The target was bacterial ferrous iron transport protein A.

Target sequence: MNLDTLPIRASARITSIDWTAIPETEGHRLRSLGFDAGVKVQALHKGILFWRDPIAVRIGRMTVALRRKVAIAINCEQDT

Starting antibody Fv, with each chain numbered sequentially: VH: QVQLQESGAELVRPGASVKLSCKASGYTSTSSNMNWVKQRPGQGLEWIGNIYPSTLITNYNQKFKDKATLTVDKSSNTAYIQLSSPTSEDSAVYYCTRIDDSGEYWGQGTTLTVSA VL: DIQLTQSPALMSASPGEKVTMTCSASSSDGVAYWYQQKPRSSPKPWIYLTSNLDSGVPARFSGSGSGTSYSLTISSMEAEDAATYYCQQNDDNTWTFGGGTKLELK

Co-folded model of the target and the binder:
Amino acid sequence: MNLDTLPIRASARITSIDWTAIPETEGHRLRSLGFDAGVKVQALHKGILFWRDPIAVRIGRMTVALRRKVAIAINCEQDT
Amino acid sequence: QVQLQESGAELVRPGASVKLSCKASGYTSTSSNMNWVKQRPGQGLEWIGNIYPSTLITNYNQKFKDKATLTVDKSSNTAYIQLSSPTSEDSAVYYCTRIDDSGEYWGQGTTLTVSA
Amino acid sequence: DIQLTQSPALMSASPGEKVTMTCSASSSDGVAYWYQQKPRSSPKPWIYLTSNLDSGVPARFSGSGSGTSYSLTISSMEAEDAATYYCQQNDDNTWTFGGGTKLELK
């Protein structure tokens, strides 16, 4: 699964990130924010207006908004 | 567009297991989160737990771990809560709630009364 | 596990008054969700991600906060705003509700 398919308010661990599917500038920002394999994330909310774009994600002590296209590139496994 | 229909009010004797239902209708998403919330008369909200229908993963409030069992029937879009060994402390309104891409929805609540 | 303490437990306000209620969390780095509940009704989603109004919520409502301190504000009290308000946070995969603030019309 990926961050786009992770259920709202679920926690997960990142398994891999397809950096080639993410624009270079945005990828540098995500790396500086700590996005990497093994990192814990939580989907907080989707569709701030009416759709699933953007997605609000908690990473560490931060809340980050991701576009759907970026969220699809971040593979994860839902915590049990 | 999503509607949650909870089962009708229940009157049960102490110790008689009870199963409450919550049927979702309308738009269906691949990523949903079905929760149950308890509210005793004149009291606040207590989260019991949730189930993710897509993965069948459940999470419980530690207080309810040995009281409540959450299940789902995907074919009927129905979530269930089973309460073991009911006591007067279990007399409450039980809400189901669904969170998906289209929003957050709450059922009308099911009143459970546990008699002497 | 986090604990959410809402204060005051009970308050009243006259029409037109500014209302502020608070929600204190035992740990930082969260966001808050707020619910409105009227008697004999289910809770309604009211504010999400600390500061965003849910659909149909009047613009006189606002939410704010960060770290361990969150608040819900009504800029000008109206009779229909009398209700109990609950804050909520996620603790990993679990939910925690505050004890609620009952707001009465004076």

All structures and effects on binding described here came from computation, and none was measured.

## Heavy-chain Asn33 and light-chain Trp95

The first mutant, heavy-chain Asn33Ser/light-chain Trp95Tyr, was predicted to bind less tightly than the starting design, which remained the incumbent. Asn33 had hydrogen-bonded to the backbone of target Ile8, whereas the shorter serine only grazed that residue. Tyrosine lay against target Arg9 as tryptophan had. Elsewhere, two polar contacts formed, but heavy-chain Tyr52 lost its bond to the Arg9 backbone. The missing backbone bonds were a plausible cause, although neither replacement was tested alone.

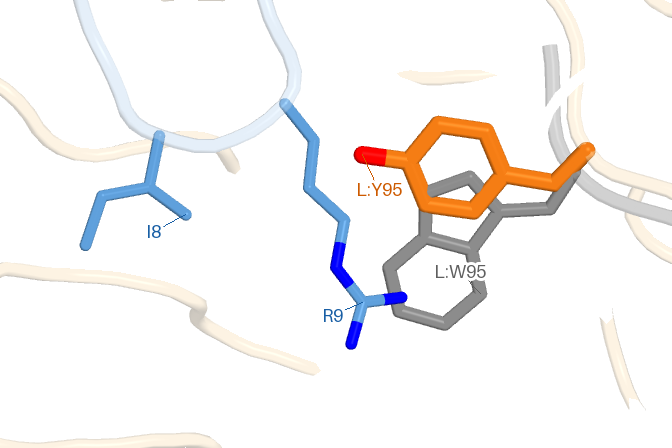
Light-chain Trp95Tyr beside target Ile8 and Arg9, with the old side chain gray, the new one orange and target residues blue. Each close-up shows one of several predicted models, with close polar atoms joined by dashes; the description keeps to bonds found in a majority of the models.

## Heavy-chain Ile99 and light-chain Asn93

Heavy-chain Ile99Tyr/light-chain Asn93Asp probably left the binder with much weaker predicted binding, and was dropped. Ile99, in CDR-H3, had nestled against target Ile8 and Arg9, while Asn93 had skirted target residues including Asp79. The mutant could not be placed reliably on the target. Crowding by the ring or repulsion between aspartates might have been responsible.

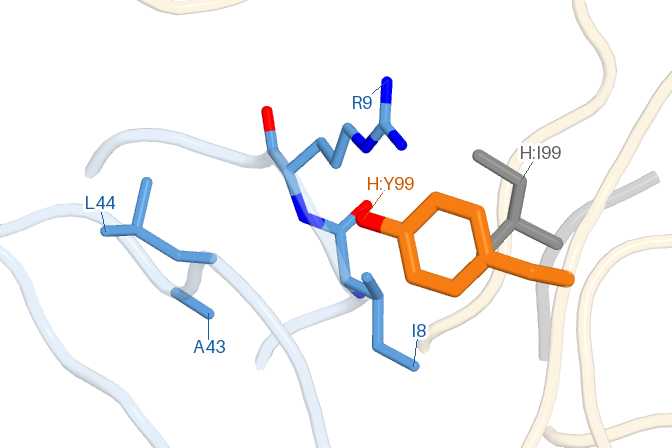
Heavy-chain Ile99Tyr, overlaid on the earlier pose, with target Ile8, Arg9, Ala43 and Leu44.

## Light-chain Gln88

Introducing light-chain Gln88Ser was expected to leave binding about intact, and the incumbent stayed. The CDR-L3 glutamine had hydrogen-bonded to target Arg9, but serine made no lasting contact. Heavy-chain Asp101 also lost its salt bridge to target Arg52. Apparently neither interaction was essential.

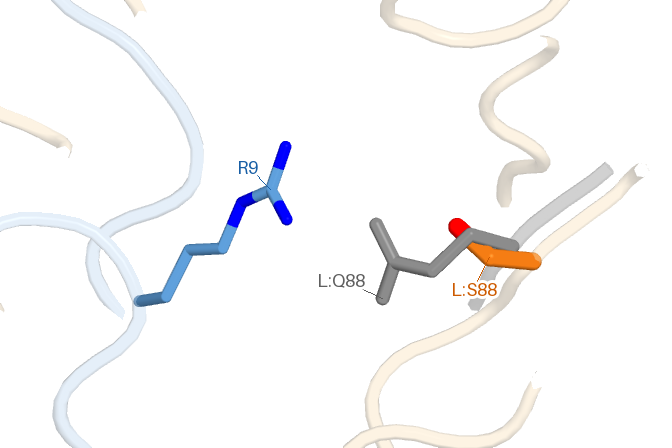
Light-chain Gln88Ser with target Arg9.

## Light-chain Asp92

For light-chain Asp92Glu, the computed verdict was little change, so it was not kept. Both acids formed a salt bridge with target Lys40 and used their backbone to hydrogen-bond to target Gln42. In this background, the extra methylene seemed to be accommodated without adding anything.

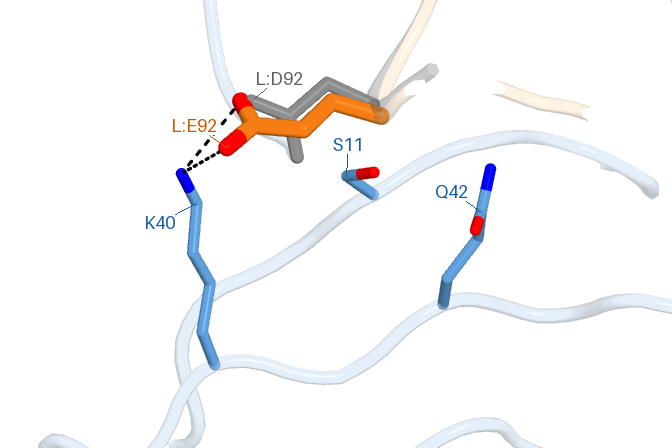
Light-chain Asp92Glu with target Ser11, Lys40 and Gln42.

## Heavy-chain Thr55

Taken alone, heavy-chain Thr55Arg was predicted to bind more tightly, and it became the incumbent. The CDR-H2 threonine had hydrogen-bonded to target Gln78, yet arginine found no stable partner, so its own contacts did not explain the gain. The benefit may have been indirect: heavy-chain Ser31 acquired a bond to the backbone of target Thr5, and light-chain Asp29 a salt bridge to target Arg58.

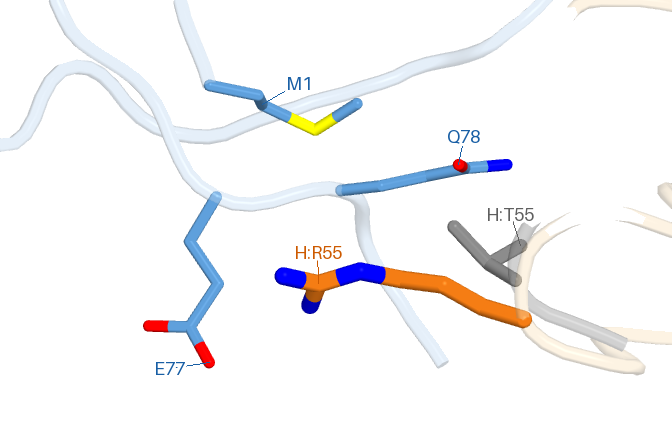
Heavy-chain Thr55Arg with target Met1, Glu77 and Gln78.

## Light-chain Asn90

Light-chain Asn90Phe probably left the modelled complex about as tight as the incumbent, and was not retained. Asparagine had hydrogen-bonded to target Arg9. The phenylalanine rested against target Arg9, Ala10, Gln42 and Leu44, and its backbone bonded to Arg58. Neighbouring light-chain Asp91 gained a bond to Gln42. The new contacts may simply have offset the one surrendered.

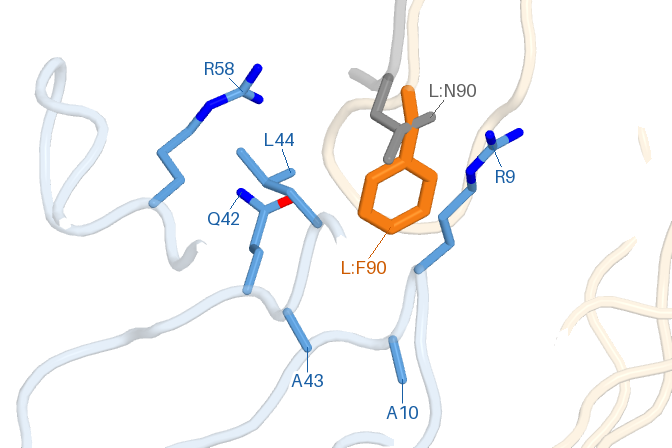
Light-chain Asn90Phe among target Arg9, Ala10, Gln42, Ala43, Leu44 and Arg58.

## Heavy-chain Ile57

Introducing heavy-chain Ile57Phe was predicted to lower binding sharply, and the incumbent stood. This CDR-H2 isoleucine had lain against Gln78 and Thr80 at the target's C-terminal end. With phenylalanine, no trustworthy binding arrangement emerged. Since both residues are hydrophobic, shape was the likelier problem, with a broad, rigid ring perhaps unable to substitute for a compact branched side chain.

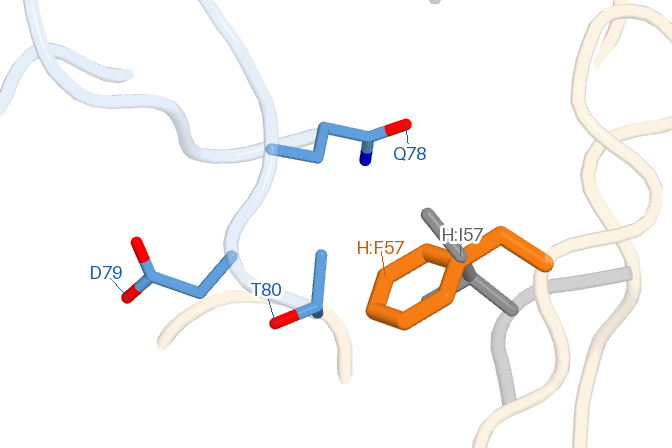
Heavy-chain Ile57Phe with target Gln78, Asp79 and Thr80.

## Heavy-chain Ser31

The computed verdict on heavy-chain Ser31Asn was favorable, and it joined Arg55 in the incumbent. Asparagine preserved this CDR-H1 position's hydrogen bond to the backbone of target Thr5 and also leaned on Pro7. Its greater size plausibly let it do both jobs. Meanwhile, light-chain Asp29 exchanged its salt bridge to target Arg58 for contact with Arg61.

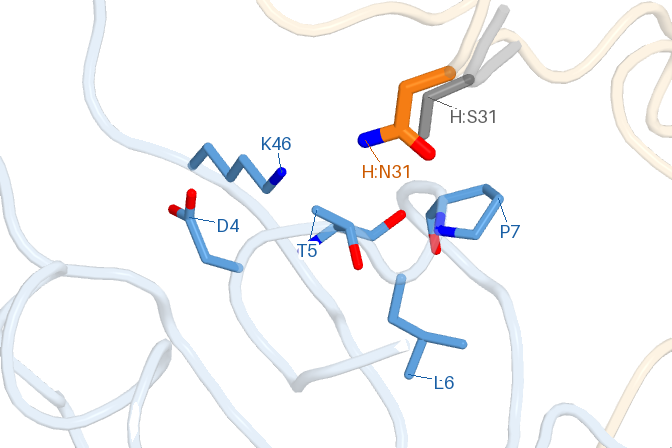
Heavy-chain Ser31Asn with target Asp4, Thr5, Leu6, Pro7 and Lys46.

## An aromatic at light-chain 92

On its own, light-chain Asp92Phe was predicted to bind less tightly than the incumbent, and was set aside. Aspartate had been hydrogen-bonding to target Ser11 and pairing with Lys40, despite the nearby negative charge of target Asp79. Phenylalanine kept the backbone bond to Gln42 and lay against Ser11, Gln42 and Arg58, but gave up both side-chain bonds. Nonpolar contact seemed a poor exchange on this polar patch.

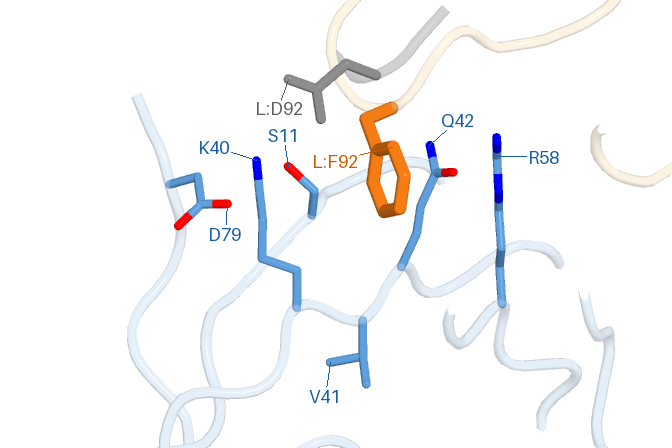
Light-chain Asp92Phe with target Ser11, Lys40, Val41, Gln42, Arg58 and Asp79.

## Light-chain Asn90 revisited

Light-chain Asn90Phe, now alongside heavy-chain Asn31, probably left the binder with tighter predicted binding, and was carried forward. The ring again traded a hydrogen bond to target Arg9 for contact with Arg9, Ala10, Gln42 and Leu44, and light-chain Asp91 again bonded to Gln42.

This time, Arg9 also gained hydrogen bonds from light-chain Tyr35 and, at its backbone, heavy-chain Asn33, although light-chain Asn93 lost one to target Ser11. That compensation around Arg9 may explain why a previously neutral replacement now helped.

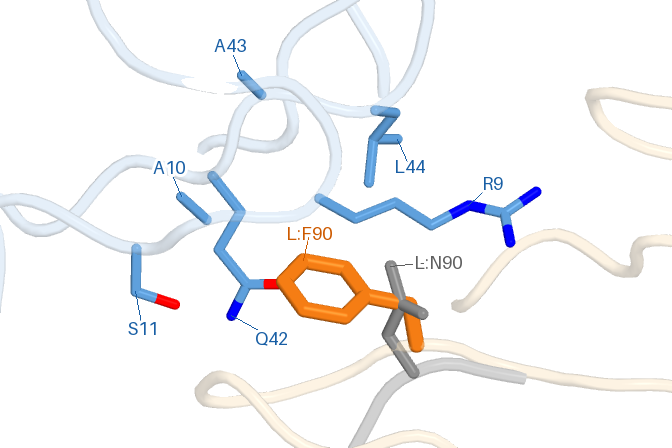
Light-chain Asn90Phe among target Arg9, Ala10, Ser11, Gln42, Ala43 and Leu44.

## Heavy-chain Asn31 and light-chain Tyr33

Introducing heavy-chain Asn31His/light-chain Tyr33Arg was expected to lower binding greatly, and the pair was discarded. Asn31 had engaged target Thr5 and Pro7, while Tyr33 had covered target Arg9 and hydrogen-bonded to the Leu44 backbone. The mutant yielded no dependable model of the complex. Placing an arginine beside Arg9 could have been repulsive, but the histidine could not be ruled out.

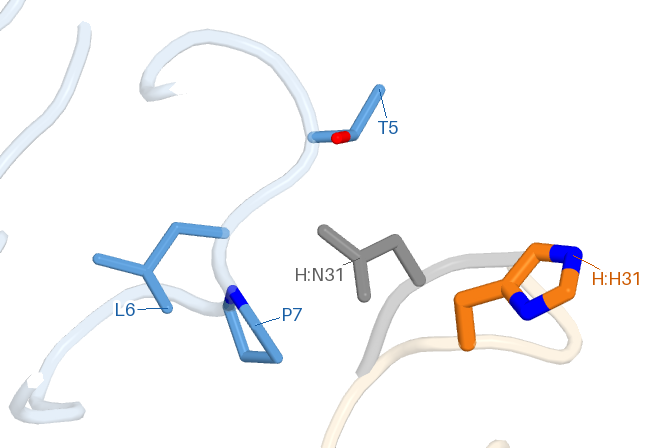
Heavy-chain Asn31His, overlaid on the earlier pose, with target Thr5, Leu6 and Pro7.

## Glutamate again at light-chain 92

In the updated background, the computed verdict on light-chain Asp92Glu was unfavorable, and aspartate stayed. Glutamate maintained the salt bridge to target Lys40 and added a backbone bond to Ser11, but sat close to target Asp79. Light-chain Tyr48 gained contact with target Ile48. However, light-chain Asp91 lost a salt bridge to Arg58, light-chain Phe90 left Ala10, and heavy-chain Asn33 released the Arg9 backbone. The longer acid, tolerated earlier, perhaps fitted less well once Phe90 was in the same loop.

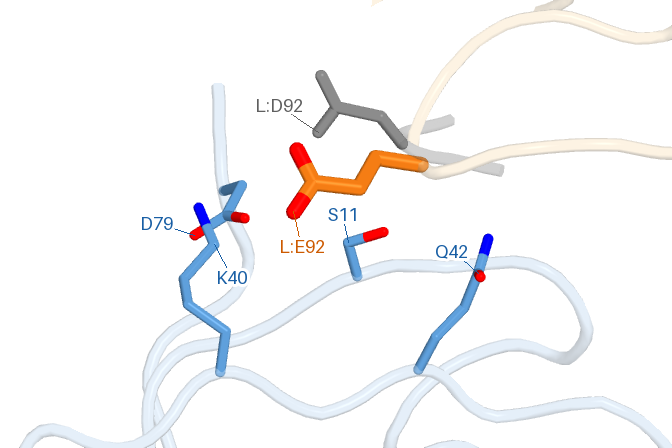
Light-chain Asp92Glu with target Ser11, Lys40, Gln42 and Asp79.

## Heavy-chain Glu104

By itself, heavy-chain Glu104Thr was predicted to bind less tightly than the incumbent, and was not kept. The CDR-H3 glutamate had formed a salt bridge with target Arg9, which the short, neutral threonine scarcely reached. No other contact changes were evident, so the lost charge pair was the most likely cause.

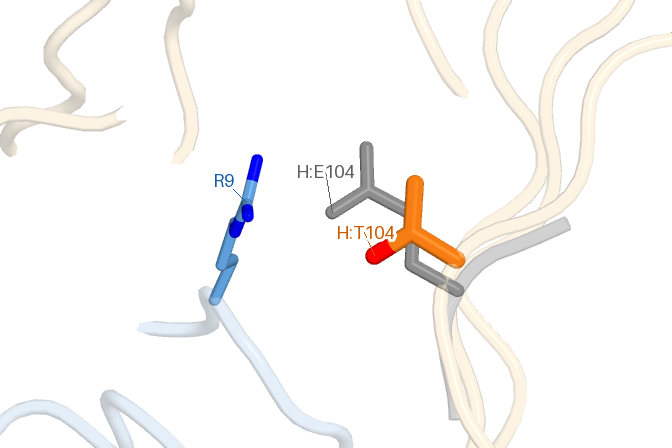
Heavy-chain Glu104Thr with target Arg9.

## Light-chain Gly30 and Trp95

Light-chain Gly30Asn/Trp95Glu probably left the modelled complex tighter, and both replacements entered the incumbent. In CDR-L1, glycine had only brushed target Arg58, whereas asparagine hydrogen-bonded to it. In CDR-L3, glutamate replaced tryptophan's contact against target Arg9 with a salt bridge.

New backbone-mediated bonds to target Ala10, Ser11 and Gln42 accompanied the loss of heavy-chain Asn33's bond to Arg9 and some contact from light-chain Tyr33 and Phe90. Each replacement gave an arginine a polar partner, which plausibly helped, but their contributions could not be separated.

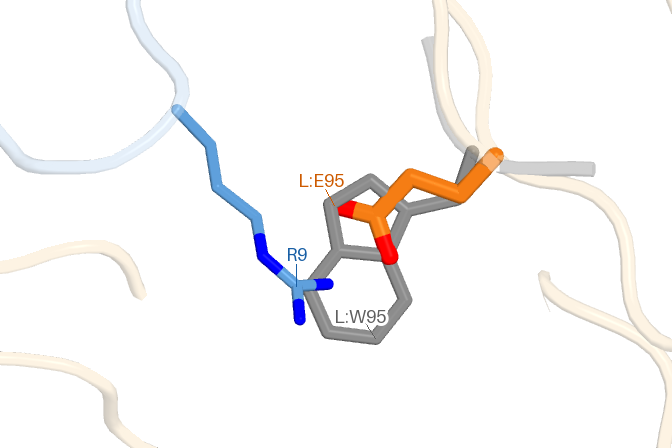
Light-chain Trp95Glu with target Arg9.

## Heavy-chain Ser32 and light-chain Val31

Introducing heavy-chain Ser32Gln/light-chain Val31Gly was predicted to lower binding severely, so the incumbent remained. Ser32 had only slight contact with target Pro7, as did Val31 with target Arg58 and Thr63. The mutant could not be positioned with confidence, which such marginal contacts did not explain. Either residue might have been supporting the shape of its loop.

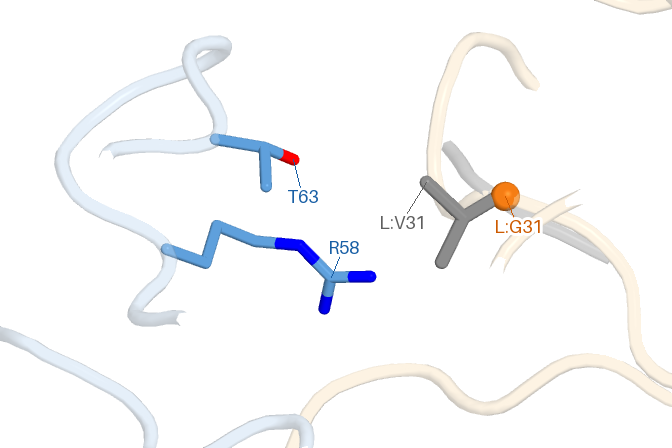
Light-chain Val31Gly, overlaid on the earlier pose, with target Arg58 and Thr63.

## The resulting antibody and its target

The best design carried heavy-chain Ser31Asn/Thr55Arg and light-chain Gly30Asn/Asn90Phe/Trp95Glu. Its interface was modelled with confidence, and its predicted binding was far better than that of the starting design.

Final sequence: VH: QVQLQESGAELVRPGASVKLSCKASGYTSTNSNMNWVKQRPGQGLEWIGNIYPSRLITNYNQKFKDKATLTVDKSSNTAYIQLSSPTSEDSAVYYCTRIDDSGEYWGQGTTLTVSA VL: DIQLTQSPALMSASPGEKVTMTCSASSSDNVAYWYQQKPRSSPKPWIYLTSNLDSGVPARFSGSGSGTSYSLTISSMEAEDAATYYCQQFDDNTETFGGGTKLELK

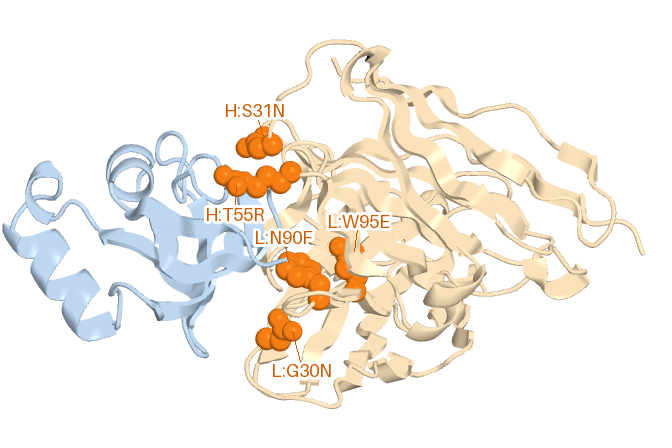
The whole final complex, with the target pale blue, the binder pale orange and side chains differing from the start as orange spheres.

Above all, the predictions favored surrounding target Arg9 with complementary partners. Heavy-chain Glu104 and light-chain Glu95 supplied negative charge, light-chain Tyr35 and Gln88 supplied hydrogen bonds, and heavy-chain Ile99 and light-chain Phe90 supplied nonpolar surface. Gln88 appeared dispensable early on, and Phe90 helped in only one of two backgrounds.

Around that centre, the models favored a short acid at light-chain 92 for target Lys40, asparagine at heavy-chain 31 against Pro7, and compact isoleucine at heavy-chain 57 against Gln78 and Thr80. Heavy-chain Asn33 and Tyr52 and light-chain Tyr33 bonded to target backbone, and light-chain Asn30 to Arg58. Arginine was preferred at heavy-chain 55, without a direct contact to explain it.

The predictions argued against neutralizing heavy-chain Glu104, putting a ring at heavy-chain 57 or light-chain 92, or lengthening the latter's acid once Phe90 was present. More tentatively, since these came from paired replacements, they discouraged extra bulk at heavy-chain 99, positive charge near Arg9, and changes to heavy-chain Ser32 and light-chain Val31.